Engineer: The target is the VaFE repeat-containing surface-anchored protein from the Bacillus cereus group.

Target sequence: THADIEDKGQTVKFVKPAVQTTATDEADGTKELHTTKSVTIQDNVKYENLVVGKAYTVKGKLMDKATNQPLLVDGKEVVKEAKLVPTEANGSITLDFTLDASKLQGKEVVVFEDLLYEGNVVAVHADIEDKGQTVKFVDP

Starting binder: NSEREIARILRDVLKDVEQALMNGDRARAKRLLEDAAARGANLGYRLEFPGSSDINHIDRYLDRLQ

Predicted starting complex, target first:
Amino acid sequence: THADIEDKGQTVKFVKPAVQTTATDEADGTKELHTTKSVTIQDNVKYENLVVGKAYTVKGKLMDKATNQPLLVDGKEVVKEAKLVPTEANGSITLDFTLDASKLQGKEVVVFEDLLYEGNVVAVHADIEDKGQTVKFVDP
Amino acid sequence: NSEREIARILRDVLKDVEQALMNGDRARAKRLLEDAAARGANLGYRLEFPGSSDINHIDRYLDRLQ
């Protein structure tokens, strides 16, 4: 039968960790970055339902929208990690991706983020079509 | 995967808590919920009780079920 616990309007549940990210040009907060030798994409990772005091890892990777493959700069992926020990279950953390964009004219880049706990992925925001995660490299 | 494991943990603990309360064993019901919360937390998932900001949330929860 349905448990008395649920029938009394008192619900115990495991809440799923969630992340939602928004990528911008660190310099001006827009979705467009110049194609210079040193630019920074700032990704604000909003998180929900984390266990306070537990050590999570946020791993971000830049993706090439046109190919749906990792963006390569000088033959290397552009990735960042950050340790997150939340003081509240819901909050935000910022990851900064600094890269040489001199050969990226016209490219759209999507920032994918994984949230990990002890090596296990517990939340993802990785949608190649998501405008919030997307920035574009343009000439001035 | 962790989502399947936390679902299993929750299902099992709710069944066992109900049985413990039917037997009048509140201490066991509390230990079961504490264990489930710890197991979920070790997988990176938070066990949410009604009024989750209350430090006595397990006892308060069990009081409401009696």

Analyst: All structures and binding changes here are computed predictions, unconfirmed by measurement.

Engineer: The first step is Y61F in binder helix 3, where tyrosine rests against target Q10 and V12. Should it be considered a gain-of-binding variant?

Analyst: No, predicted binding is neutral, so the starting design remains the current lead. Phenylalanine contacts target I5 and V12, suggesting the hydroxyl is dispensable here.

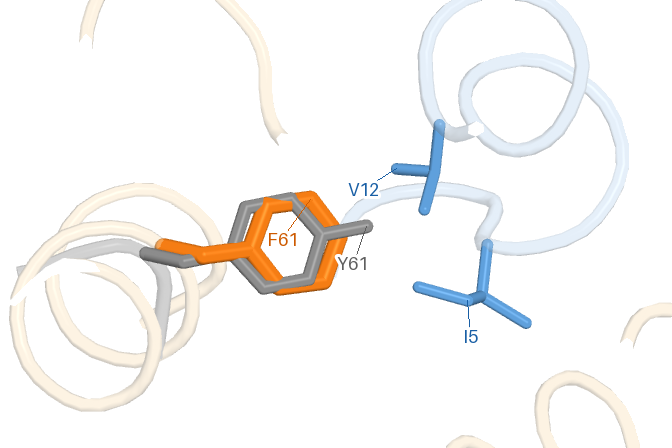
Y61F, with the old side chain gray, the new one orange, and target I5 and V12 blue. Throughout, dashed lines are the polar contacts of just the one model drawn; the text goes by what most predictions agree on, which may be fewer bonds.

Engineer: Binder G40 in helix 2 grazes target F14, and R64 in helix 3 hydrogen-bonds to target Q10. Might G40W/R64Q bind more poorly?

Analyst: Yes, poorer binding is expected. No reliable bound structure emerges, so neither mutation can be singled out.

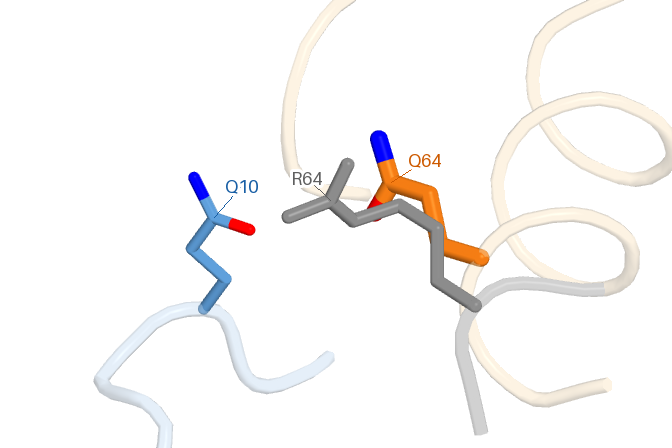
R64Q beside target Q10.

Engineer: In binder helix 2, N42 hydrogen-bonds to target K54 and L43 skims target Y117 and V122. Binder loop residue Y45 contacts target F14, K16 and P17. Does N42P/L43A/Y45H leave binding better or worse?

Analyst: Worse, by prediction, with the binder's placement uncertain. Proline may disrupt the helix, or histidine may cover the target less well.

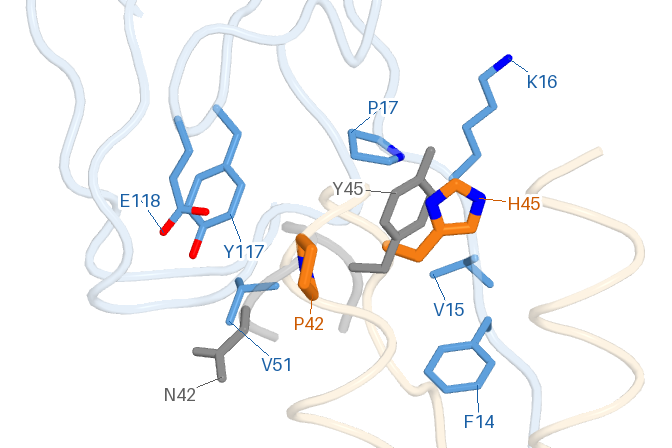
Y45H and N42P near target F14, K16, P17 and Y117.

Engineer: E18Y/A41H/G44L changes a helix 1 residue brushing target A3 and D4, a helix 2 contact with target V51, and a loop glycine whose backbone hydrogen-bonds to target Y56. Does it gain binding?

Analyst: No, it is predicted to lose binding. The complex is unresolved, though enlarging two small interface residues could cause crowding.

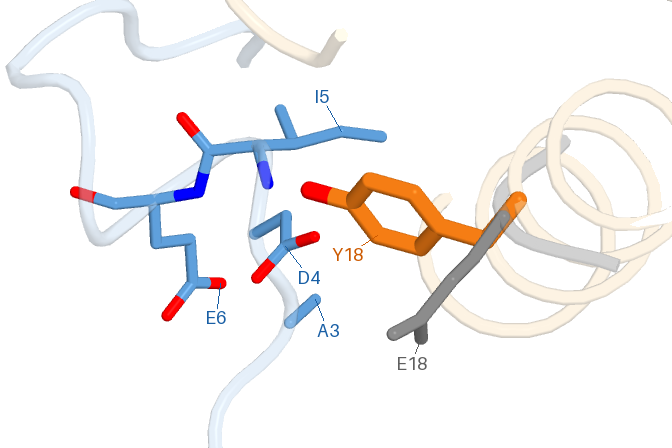
E18Y near target A3, D4, I5 and E6.

Engineer: L43A/L47Y trims the binder's peripheral L43 and replaces its strand leucine, which lies against target V12, K13 and F14. Might it bind more poorly?

Analyst: Yes, weaker binding is expected, without a dependable pose. Tyrosine may fit the leucine's space badly, but this pair cannot establish that.

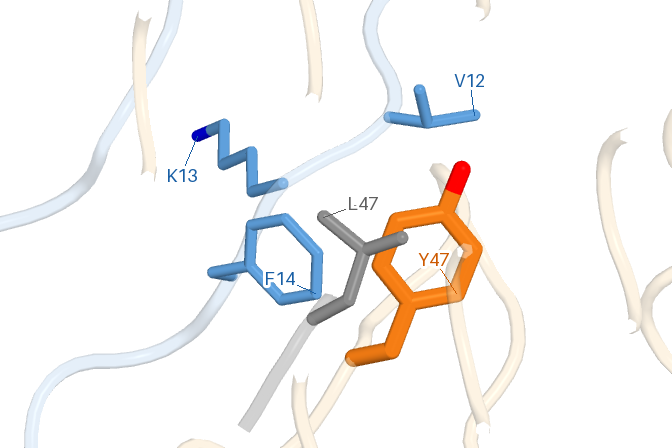
L47Y beside target V12, K13 and F14.

Engineer: Binder strand residues R46 and E48 pair through their backbones with target V15 and K13, respectively. The arginine also touches target A89, and the glutamate forms a salt bridge with target K13. Is R46F/E48L better or worse than the current lead?

Analyst: Worse, as computed. There is no trustworthy structure to explain why.

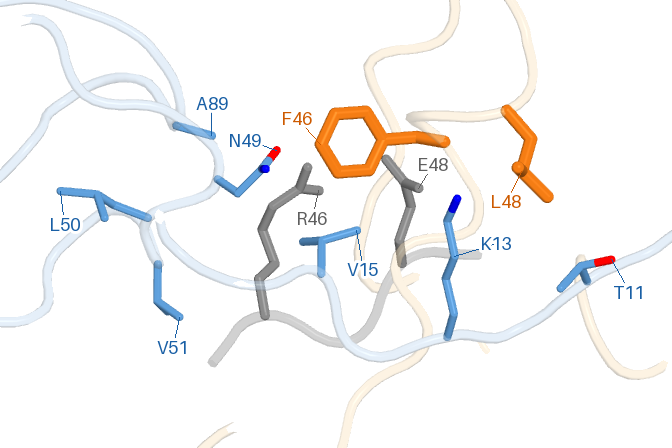
R46F/E48L near target K13, V15, V51 and A89.

Engineer: R46V/Y61M replaces that same arginine and the helix 3 tyrosine beside target Q10 and V12. Should it count as a gain?

Analyst: Yes, a large predicted gain, and it becomes the current lead. Binder V46 keeps the backbone pairing and nestles among target P17, V51, K54, Y117 and V122, while binder M61 touches target V12. Valine favors strands and plausibly suits this largely hydrophobic patch, although its contribution isn't isolated.

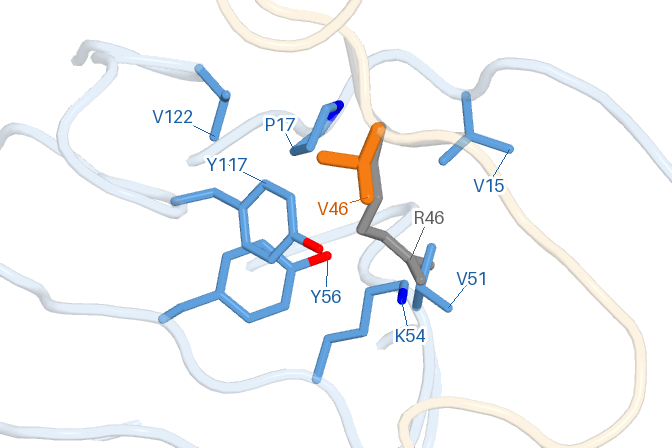
R46V among target V15, P17, V51, Y117 and V122.

Engineer: Binder Y45 now lies against target F14 and K16, and binder E48 retains its salt bridge to target K13. Might Y45K/E48R bind more poorly?

Analyst: Yes, far poorer binding is expected, with no settled pose. Both mutations put positive charge near target lysines, so repulsion is plausible.

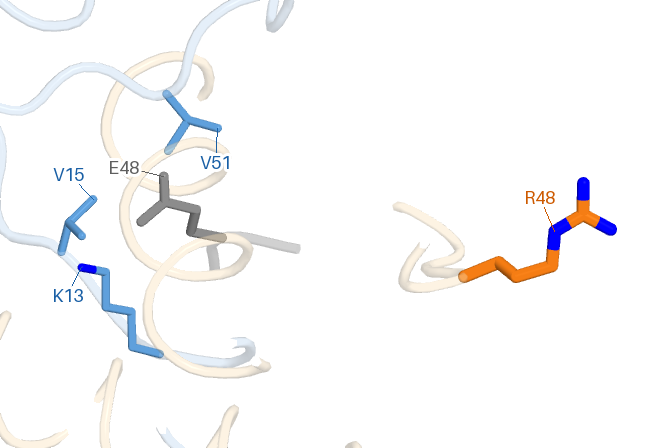
E48R near target K13, V15 and V51.

Engineer: G40N/G44N/E48Q neutralizes that glutamate and replaces two binder glycines, one grazing target F14, the other now hydrogen-bonding through its backbone to target K16. Better or worse?

Analyst: Much worse in the prediction, and the geometry is uncertain. The glycine sites may lack room for side chains, but the effects cannot be separated.

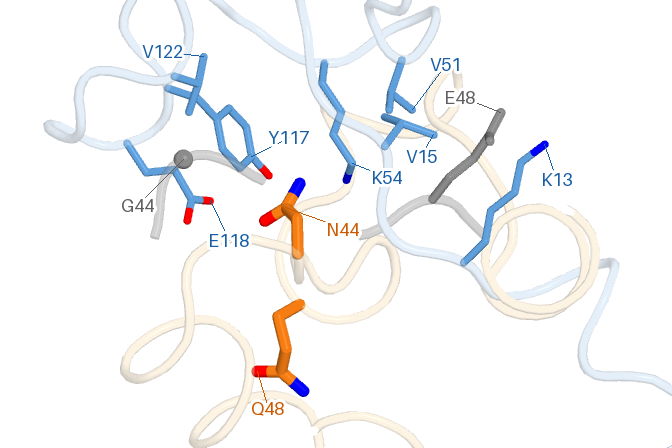
E48Q and G44N near target K13, V15, V51 and Y117.

Engineer: L14Q/F49Y/M61Y changes three binder residues touching target V12, from helix 1, the loop after the strand, and helix 3. Is this a gain-of-binding variant?

Analyst: Yes, it gains predicted binding and becomes the current lead. Binder Q14 and Y61 hydrogen-bond to the target backbone at V12 and Q10, respectively, and both tyrosines contact target V12. Adding polar bonds while keeping that valine covered may explain the combined gain.

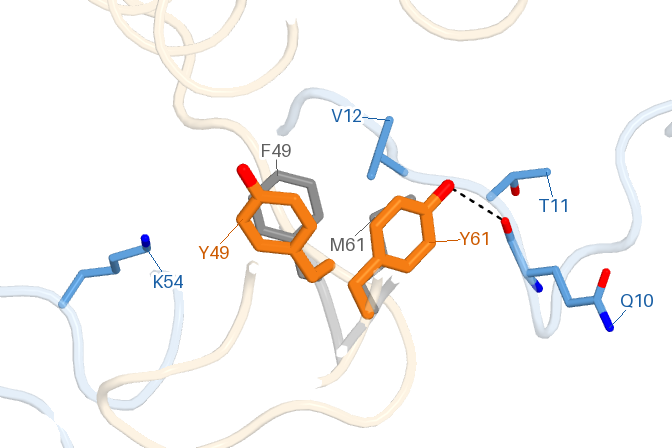
M61Y and F49Y near target Q10, T11, V12 and K54.

Engineer: Binder L10 in helix 1 contacts target V12, K13 and F14, binder N42 now skims target N120, and binder V46 sits among target P17, V51, Y56 and Y117. Might L10M/N42W/V46Q bind more poorly?

Analyst: Yes, much weaker binding is expected. No convincing complex emerges; polar glutamine in the valine's hydrophobic patch is one possible cause.

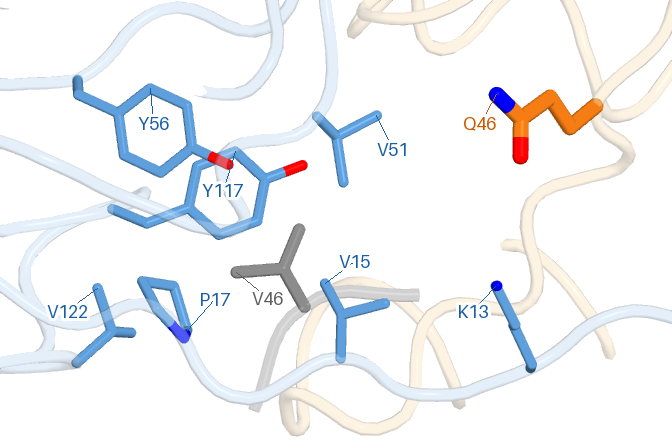
V46Q among target P17, V51, Y56 and Y117.

Engineer: Y45L alone changes the loop contact with target F14 and K16. Tell me whether it binds better or worse.

Analyst: Worse, as modelled. Leucine reaches both residues, and binder H57 gains a hydrogen bond to the target's V52 backbone. Perhaps tyrosine's broad ring covers the surface better.

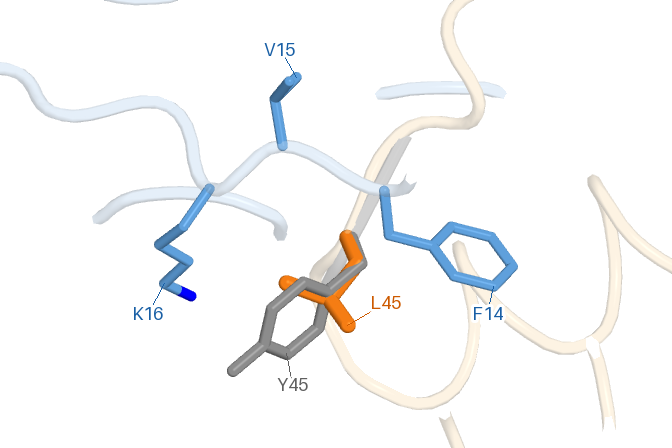
Y45L beside target F14, V15 and K16.

Engineer: L47Y alone replaces the strand leucine, now against target V12 and F14. Should it be considered a gain?

Analyst: No, it suffers a large predicted loss. Tyrosine keeps both contacts and adds a backbone hydrogen bond to target K54, while binder Q14 loses its bond to target V12. The larger ring may strain the fit.

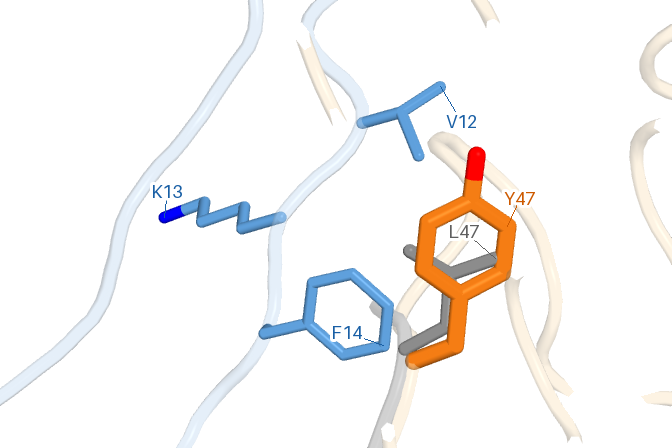
L47Y with target V12, K13 and F14.

Engineer: Binder H57 in helix 3 only brushes target V52 and K54. Might H57E bind more poorly?

Analyst: No, it is expected to bind better and becomes the current lead. Glutamate forms a salt bridge with target K54, while binder S53 hydrogen-bonds to the target's V52 backbone and touches its G53. Charge pairing likely helps, although binder Q14 and Y61 lose their bonds to the target backbone.

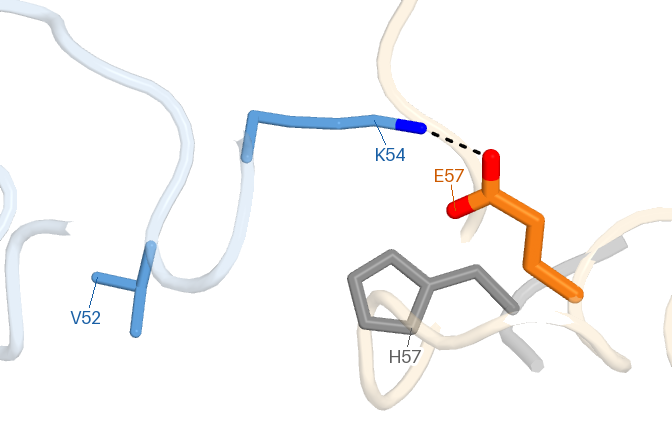
H57E beside target V52 and K54.

Engineer: Y45F/Y61K replaces two binder tyrosines, the first against target F14 and K16, the second against target T11 and V12. Better or worse?

Analyst: Far worse, by prediction. Phenylalanine keeps its neighbors, but lysine finds no stable contact and binder E57 loses its salt bridge. Lost packing at binder position 61 may be responsible, though removing the Y45 hydroxyl could also matter.

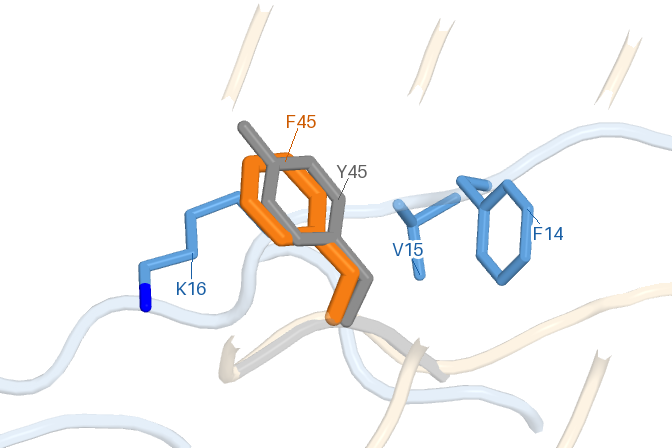
Y45F beside target F14, V15 and K16.

Engineer: Binder Q14 now just grazes target I5, T11 and V12, while binder E48 pairs with target K13 and touches target V51. Does Q14L/E48Q gain binding?

Analyst: No, computed binding is about equal, so the current lead stays. Leucine contacts target V12, and glutamine keeps the backbone pairing and packing without the salt bridge. That bridge seems dispensable, unless the leucine compensates.

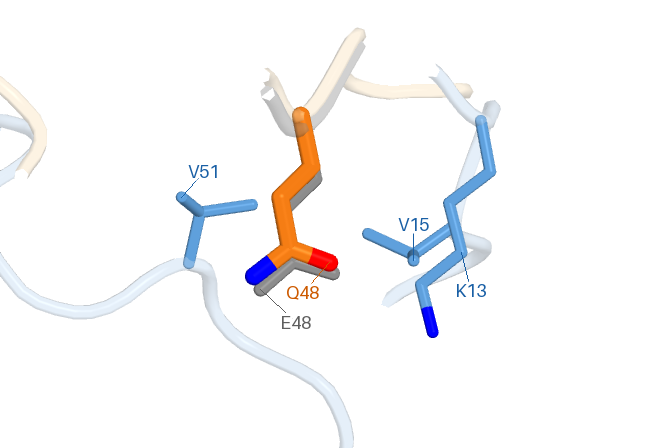
E48Q beside target K13, V15 and V51.

Engineer: V46W enlarges the strand valine lodged among target P17, V51, Y56 and Y117. Might it bind more poorly?

Analyst: Yes, far poorer binding is expected. Tryptophan keeps the backbone pairing but trades target Y56 and Y117 for V122, and binder A41, G44 and E48 each lose a contact. It is probably too bulky for this patch.

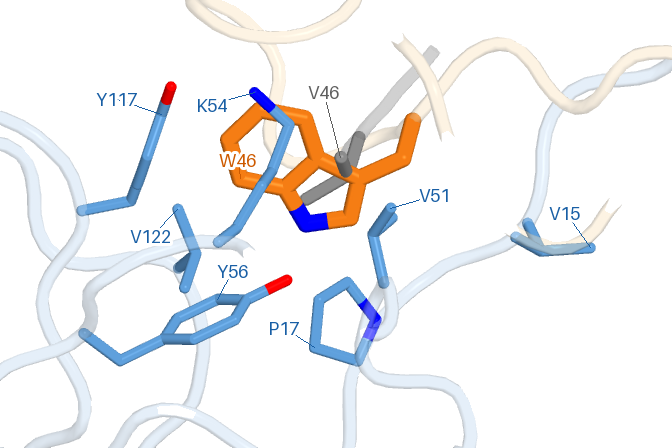
V46W among target P17, V51, Y56, Y117 and V122.

Engineer: Which design is best overall?

Analyst: The one carrying L14Q/R46V/F49Y/H57E, with Y61 restored, which is predicted to bind far better than the start.

Final binder: NSEREIARILRDVQKDVEQALMNGDRARAKRLLEDAAARGANLGYVLEYPGSSDINEIDRYLDRLQ

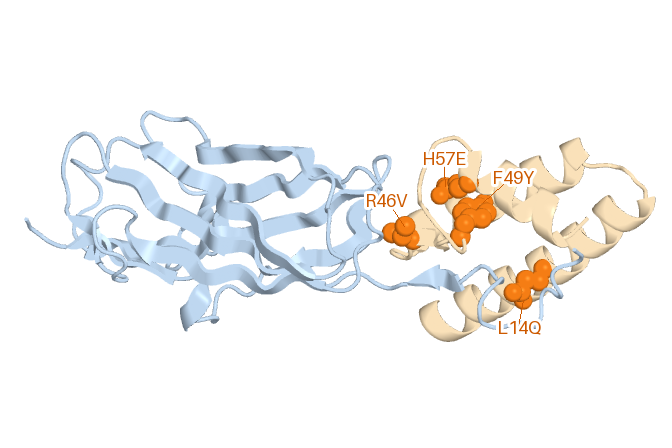
The final complex, with the target pale blue, the binder pale orange, and side chains that differ from the start as orange spheres.

Engineer: What does this target want from a binder?

Analyst: The predictions favor a binder strand whose positions 46 and 48 pair with the target backbone at V15 and K13. They prefer compact, hydrophobic valine at binder position 46, leucine at 47 and tyrosine at 45, with binder I6, I9 and L10 helping to cover target F14. Binder position 61 suits an aromatic or hydrophobic side chain against target V12, and position 57 an acidic one facing target K54.

They disfavor bulky rings at binder positions 46 and 47, and leucine at 45. Combined mutations also suggest, less certainly, keeping binder G40 and G44 small and avoiding positive charge at 45, 48 and 61.